User: The target is a bacterial FHA domain-containing protein: MEIIAYVRSVNGVEIEVAAERWAHVVEAHDYMSGNLDMVLETVAEPDFVARGRRGELLAVRLFEKTNISRKHCVVVYREEEKRGFVITAFMTSRADKIRRRGIVWERKN

The starting binder is a nanobody: QVQLQESGGGLVQAGGSLRLSCKASGIILSKYQTTWYRQAPGKERELVALISPGGNTRTVDSVKGRFTISRDNVQNTVYLEMNNLKPEDTAVYYCNAAGPISRVEYWGQGTQVTVSS

Predicted complex (target, then binder):
Amino acid sequence: MEIIAYVRSVNGVEIEVAAERWAHVVEAHDYMSGNLDMVLETVAEPDFVARGRRGELLAVRLFEKTNISRKHCVVVYREEEKRGFVITAFMTSRADKIRRRGIVWERKN
Amino acid sequence: QVQLQESGGGLVQAGGSLRLSCKASGIILSKYQTTWYRQAPGKERELVALISPGGNTRTVDSVKGRFTISRDNVQNTVYLEMNNLKPEDTAVYYCNAAGPISRVEYWGQGTQVTVSS
Repeated sequence: MEIIAYVRSVNGVEIEVAAERWAHVVEAHDYMSGNLDMVLETVAEPDFVARGRRGELLAVRLFEKTNISRKHCVVVYREEEKRGFVITAFMTSRADKIRRRGIVWERKN
Repeated sequence: QVQLQESGGGLVQAGGSLRLSCKASGIILSKYQTTWYRQAPGKERELVALISPGGNTRTVDSVKGRFTISRDNVQNTVYLEMNNLKPEDTAVYYCNAAGPISRVEYWGQGTQVTVSS
């Protein structure tokens, strides 16, 4: 398994991005092509992190300007004890729906 | 040459307070995820609190509400404010600076905190 990037989460856990997972992200969401840095920034410095239904985490960050428009980036990832991995990533205009899943971490002003 | 220098440890009575400092030279801490770890005798090193380059913080449940991490960018220093100290907080406390996107990592030498009952 080839790992193309690493990023530390808000919990200090090293999250891996596998080449295969990134290929899946771009295949499923073609506008994500060229946006790996956005994914890494979202995991490292989210606006909030929500929980998923199967133990995954959703890091969410607003980007005022993207290759599409003003969007939130959402990164779905899993933390295991000392490491984790990205499952998928996409952009959305409906971060409010993700917020309703339950917040486990949120940026403080 | 990169150095992280911890200070502020010592002996304190239970219920007391200490402020630890981690002063950096050779790097700018606001570009790193800075973490306080601690290691008690016979225990594995454990994460206590961290602060991101953007200033976002995380504190483990066992010290939540008692410990606060912060950063002074002018002094290039990260702090751990420790209040209501308990004997179980006794440990060597280590400062760690790690790149959030790279695997570059630096450690201080540690400072002893001893909480007597």

Where do they meet?

Expert: Every structure and outcome here reflects how a computational model sees the interface, and none is a laboratory measurement. Residues are numbered sequentially along each chain, not by an antibody scheme.

In the binder's CDR1, Gln33 rests against target Arg8 and hydrogen-bonds to the backbone of target Ser9. In CDR2, Ser52, Asn56 and the backbone of Gly54 hydrogen-bond to target Glu45. Binder Asn56 also lies against target Trp105 and Arg107, and the backbone of binder Thr57 bonds to that tryptophan. Binder Leu50 and Arg58 meet target Asn11.

In CDR3, Ala98 and Pro100 contact target Arg8, Ile101 touches target Leu40, and Arg103 reaches target Tyr6 and Glu14.

User: Each trial changes the binder and is compared with the best design so far, the parent sequence. What does p.Arg103Trp do in CDR3?

Expert: Predicted binding is much weaker. Arginine lies against target Tyr6 and forms a salt bridge with target Glu14. Tryptophan offers a broad ring but no charge, and the variant has no reliable docked position. Losing the charge pair is a plausible cause.

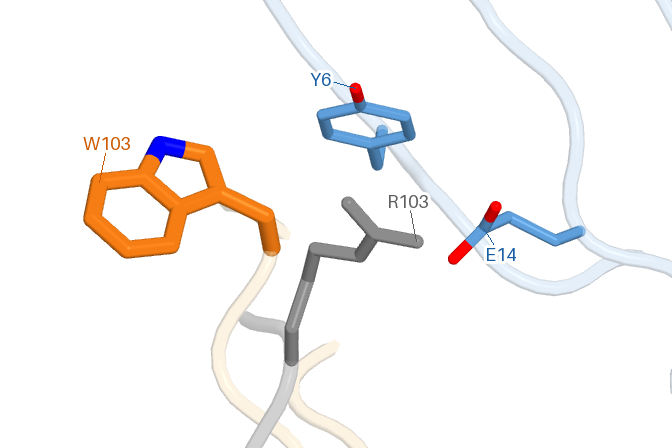
The replacement p.Arg103Trp near target Tyr6 and Glu14, with the old side chain gray, the new one orange and target residues blue. These views use one predicted model apiece and draw its polar contacts as dashes; only those that persist from model to model count as bonds in the text.

User: What about p.Leu50Thr in CDR2?

Expert: It is computed to be strongly unfavorable. Leucine sits against Asn11 in a target loop. Threonine is shorter, more polar and branched nearer the backbone, so it may not reproduce that fit. The modelled complex is too uncertain to show its contacts.

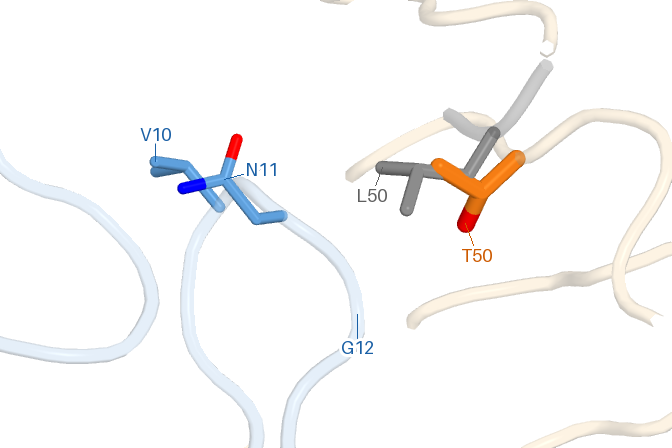
Binder p.Leu50Thr beside target Val10, Asn11 and Gly12.

User: How does p.Pro100Gly fare in CDR3?

Expert: Predicted binding is far weaker. Proline's backbone hydrogen-bonds to the backbone of target Arg8, whereas the glycine variant cannot be placed with confidence. Glycine could make the same bond in principle, but its flexibility may leave the loop less ready to do so.

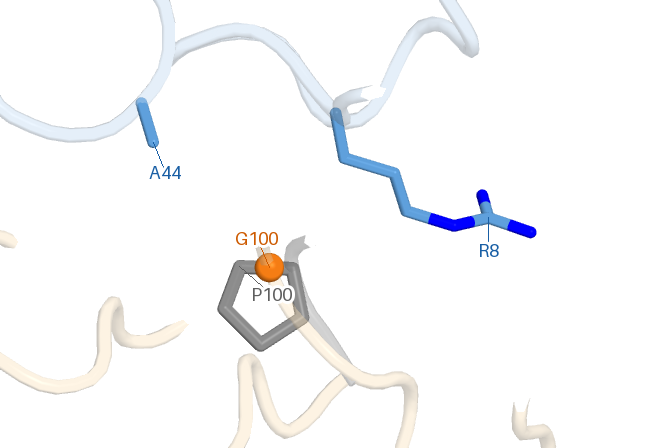
Binder p.Pro100Gly with target Arg8 and Ala44.

User: And p.Leu50Phe?

Expert: This replacement is computed to be very unfavorable. Phenylalanine keeps the position hydrophobic, yet no dependable arrangement emerges. Its rigid ring may not fit where leucine meets target Asn11, which suggests that a nonpolar side chain alone is not enough.

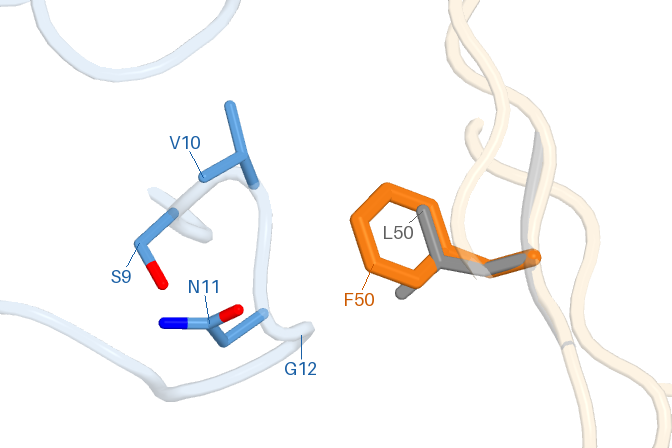
Binder p.Leu50Phe laid onto the parent's pose, near target Ser9, Val10, Asn11 and Gly12.

User: What happens with p.Arg103Ser?

Expert: Serine makes predicted binding much weaker. Its contacts are unresolved, but a small neutral side chain cannot replace the salt bridge to target Glu14, and it probably covers little of target Tyr6. Both lie in strands that arginine reaches with its long chain.

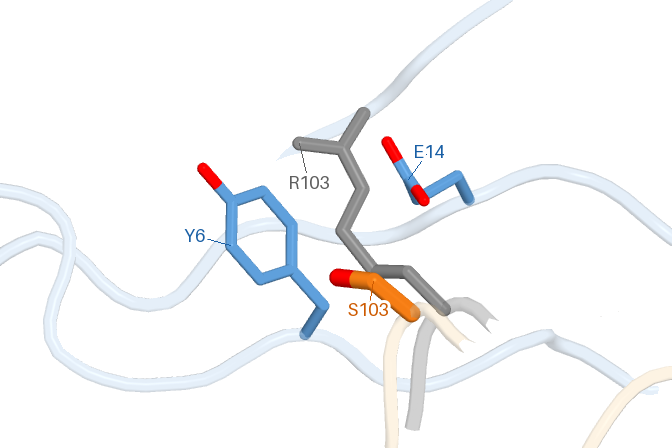
Target Tyr6 and Glu14 around binder p.Arg103Ser.

User: What does p.Leu50Gln give?

Expert: It gives far weaker predicted binding. Glutamine is roughly leucine's size but brings a polar amide to the spot beside target Asn11. Burying an amide without suitable partners is costly, although without a trustworthy pose that explanation remains an inference.

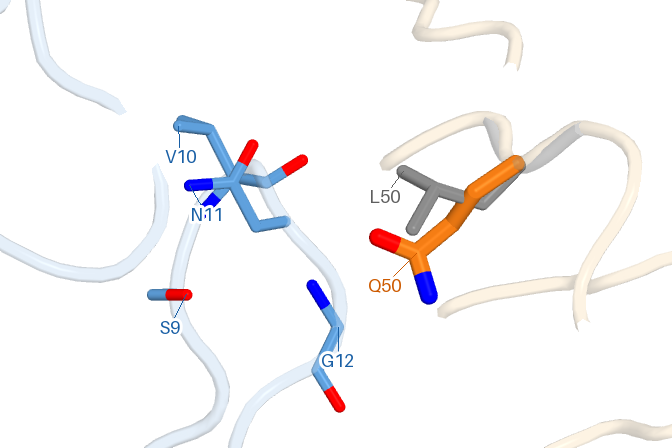
Binder p.Leu50Gln overlaid on the parent's pose, with target Ser9, Val10, Asn11 and Gly12.

User: How about p.Arg103Val?

Expert: Valine is computed to be highly unfavorable. The model cannot settle on a complex. A short hydrocarbon has no charge to offer target Glu14, and presumably lacks arginine's reach toward target Tyr6. The starting design is still the parent sequence.

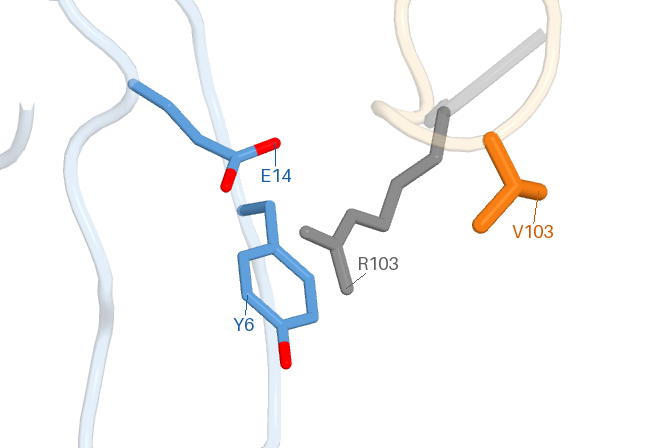
Binder p.Arg103Val laid onto the parent's pose, beside target Tyr6 and Glu14.

User: What is the effect of p.Arg58Asn in CDR2?

Expert: Predicted binding is stronger. Arginine touches target Asn11 and hydrogen-bonds to it. Asparagine keeps a hydrogen bond there, bonds to the backbone of target Val10 and rests against target Trp105. Its compact amide can both donate and accept hydrogen bonds, which seems to suit this loop. Asn58 joins the parent sequence.

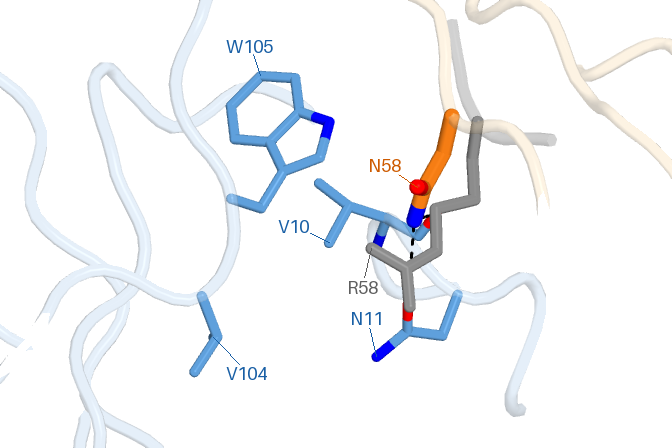
Binder p.Arg58Asn among target Val10, Asn11, Val104 and Trp105.

User: On that background, what does p.Leu50Glu do?

Expert: It is computed to be strongly unfavorable. Leucine now contacts target Val10 as well as Asn11, while the glutamate variant has no clear placement. A carboxylate would probably lose surrounding water here, with no positive charge on either target residue to compensate.

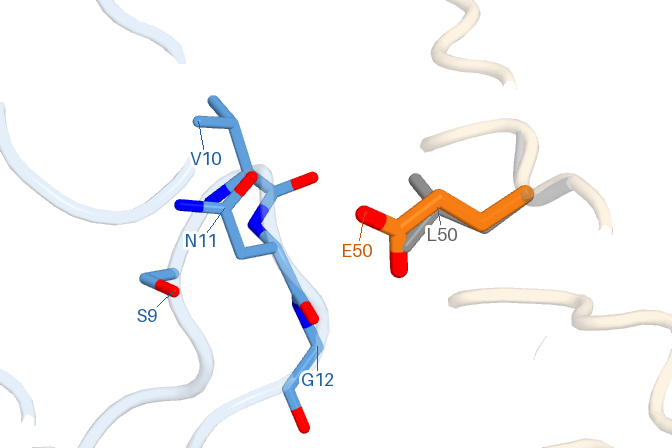
Binder p.Leu50Glu superposed on the parent's pose, near target Ser9, Val10, Asn11 and Gly12.

User: And p.Glu105Phe, in the binder's CDR3?

Expert: Predicted binding becomes much weaker. Binder Glu105 only grazes target Arg8, and the variant's geometry is uncertain, so the contacts do not explain such a large loss. Glutamate may contribute a longer-range attraction to the arginine or help shape CDR3.

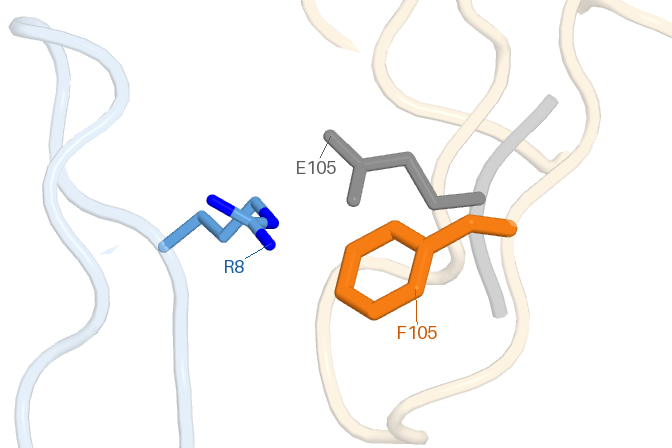
Binder p.Glu105Phe next to target Arg8.

User: What comes of p.Arg103Pro?

Expert: Proline is computed to be very unfavorable. No credible binding mode remains. Like tryptophan, serine and valine, it removes the long, positive side chain that spans target Tyr6 and Glu14, the likeliest shared cause. It may also distort the loop's backbone.

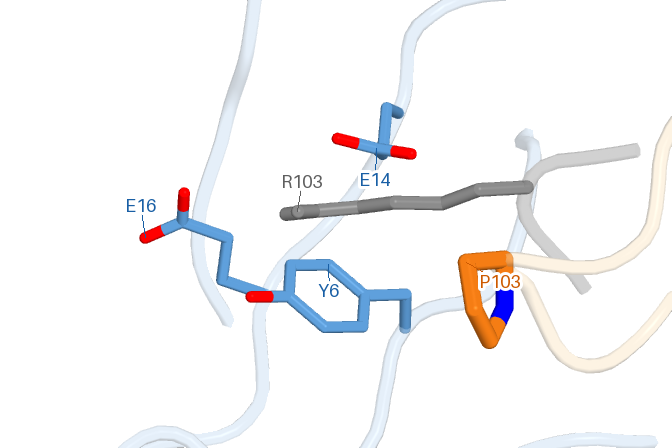
Binder p.Arg103Pro with target Tyr6, Glu14 and Glu16.

User: How does p.Leu50Tyr compare with the parent sequence?

Expert: Its predicted binding is far weaker. Leucine's contacts with target Val10 and Asn11 give way to an ill-defined complex. Smaller, polar, charged and aromatic replacements all fare badly, suggesting that this spot depends on both leucine's shape and its nonpolar character.

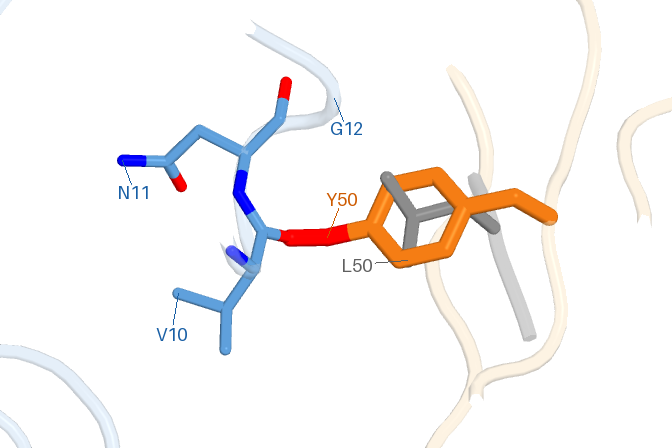
Target Val10, Asn11 and Gly12 around binder p.Leu50Tyr.

User: What about p.Glu105Tyr?

Expert: Predicted binding is weaker, though the loss is smaller than with phenylalanine. Where glutamate scarcely reaches target Arg8, tyrosine lies against it and forms a hydrogen bond. Binder Arg103 also gains a hydrogen bond to target Tyr6. These added contacts do not account for the outcome. Both aromatic replacements remove a negative charge, which may matter more, and the parent sequence keeps Glu105.

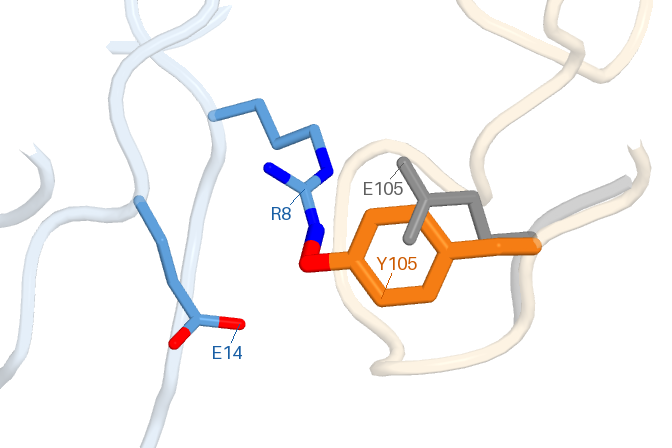
Binder p.Glu105Tyr near target Arg8 and Glu14.

User: What happens with p.Pro100Val?

Expert: The replacement is computed to be favorable. Valine preserves the main-chain hydrogen bond with target Arg8, and neighboring binder Ile101 gains contact with target Val7. Unlike glycine, valine restricts the backbone, and its preference for extended conformations may align CDR3 with the target strand better than proline does. Val100 is carried forward with Asn58.

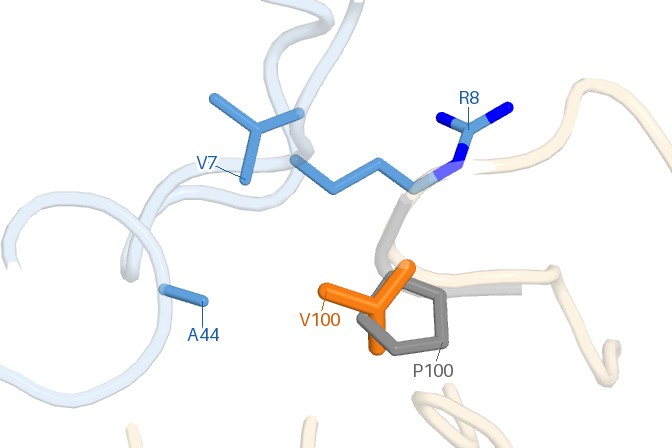
Binder p.Pro100Val beside target Val7, Arg8 and Ala44.

User: And next door in CDR3, p.Gly99Glu?

Expert: Predicted binding is much weaker. In the parent sequence, the backbone of Gly99 hydrogen-bonds to target Arg8. Glutamate loses that bond and only brushes the arginine, despite their opposite charges. Binder Arg103 gains a salt bridge to target Glu16, but this does not compensate. The loop may need glycine's small size or backbone freedom here.

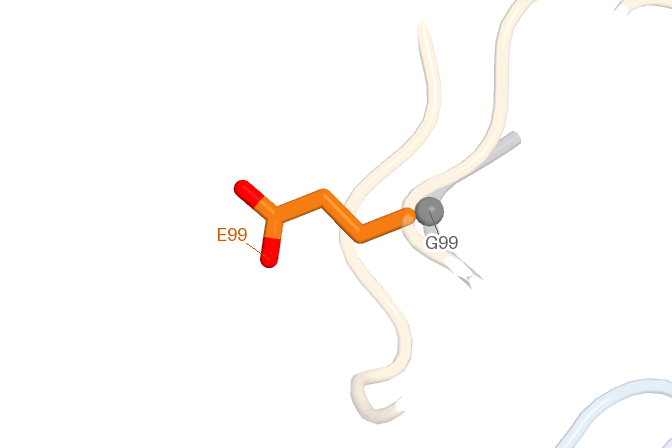
A close-up of binder p.Gly99Glu, with no target residue near enough to be drawn.

User: What does p.Ser52Thr do in CDR2?

Expert: Threonine makes predicted binding stronger. It retains serine's hydrogen bond to target Glu45 and also nestles against that loop residue. The added methyl group probably fills a little space while the hydroxyl continues to serve the carboxylate. Thr52 enters the parent sequence.

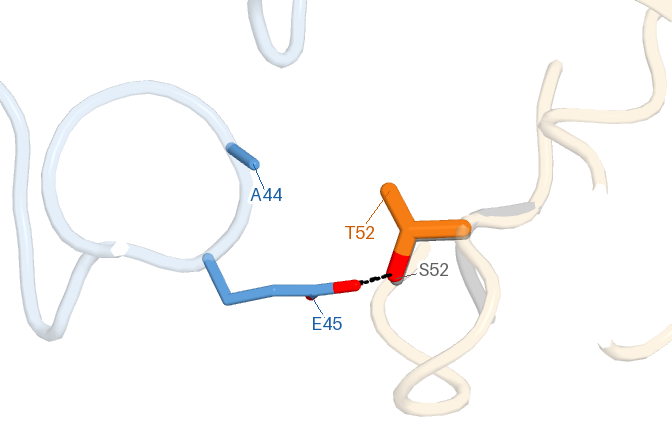
Binder p.Ser52Thr with target Ala44 and Glu45.

User: From there, how does p.Thr52Tyr fare?

Expert: It is computed to be highly unfavorable. Threonine's close fit to target Glu45 is replaced by a complex too uncertain to interpret. Tyrosine also has a hydroxyl, but carries it beyond a large ring, probably too far out for the bond that serine and threonine make. Thr52 stays.

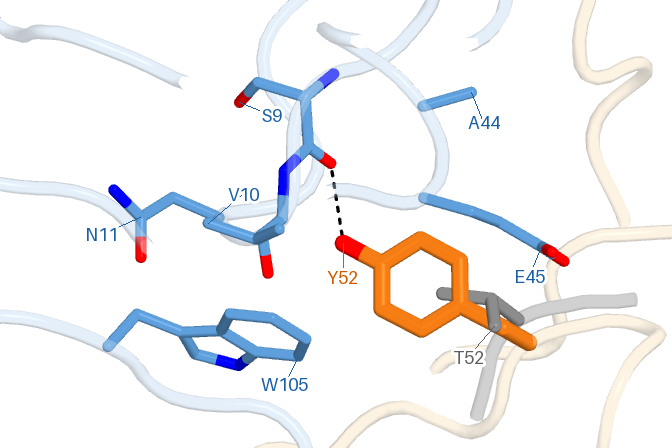
Binder p.Thr52Tyr among target Ser9, Val10, Asn11, Ala44, Glu45 and Trp105.

User: Which design is best overall?

Expert: The best combines p.Ser52Thr, p.Arg58Asn and p.Pro100Val. Its predicted binding is much stronger than the starting design's, and its interface is modelled with confidence.

Its sequence is: QVQLQESGGGLVQAGGSLRLSCKASGIILSKYQTTWYRQAPGKERELVALITPGGNTNTVDSVKGRFTISRDNVQNTVYLEMNNLKPEDTAVYYCNAAGVISRVEYWGQGTQVTVSS

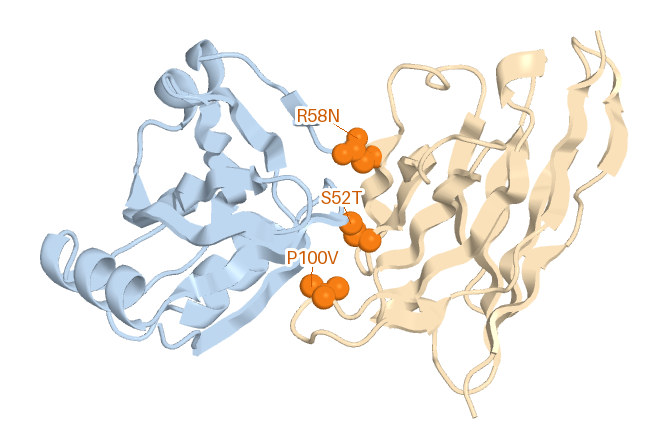
The whole final complex, with the target pale blue, the binder pale orange and side chains that differ from the start as orange spheres.

User: What does this target want from a binder?

Expert: In CDR2, the predictions favor compact polar side chains. Binder Thr52 joins Asn56 and the Gly54 backbone in bonding to target Glu45, while binder Asn58 links target Val10, Asn11 and Trp105. Beside them, binder position 50 favors leucine's medium-sized aliphatic shape over every alternative tried.

In CDR3, they favor backbone hydrogen bonds to target Arg8, with glycine at binder position 99 and valine at 100, and with Ile101 resting on target Val7. Binder position 103 favors a long, positive side chain: in the final model, arginine lies against target Tyr6, hydrogen-bonds to it and pairs with target Glu14, despite the like charge of target Arg83 nearby. Binder Gln33, Gly54, Asn56, Thr57, Ala98 and Ile101 all make contacts, but their preferences are untested.

The predictions argue against aromatic, polar or charged replacements for binder Leu50, a bulky ring at 52, glutamate at 99, glycine at 100, losing Arg103, and trading binder Glu105 for an aromatic residue, even one that adds contacts. They favor modestly sized side chains that keep the existing hydrogen-bond partners and fit more closely around them.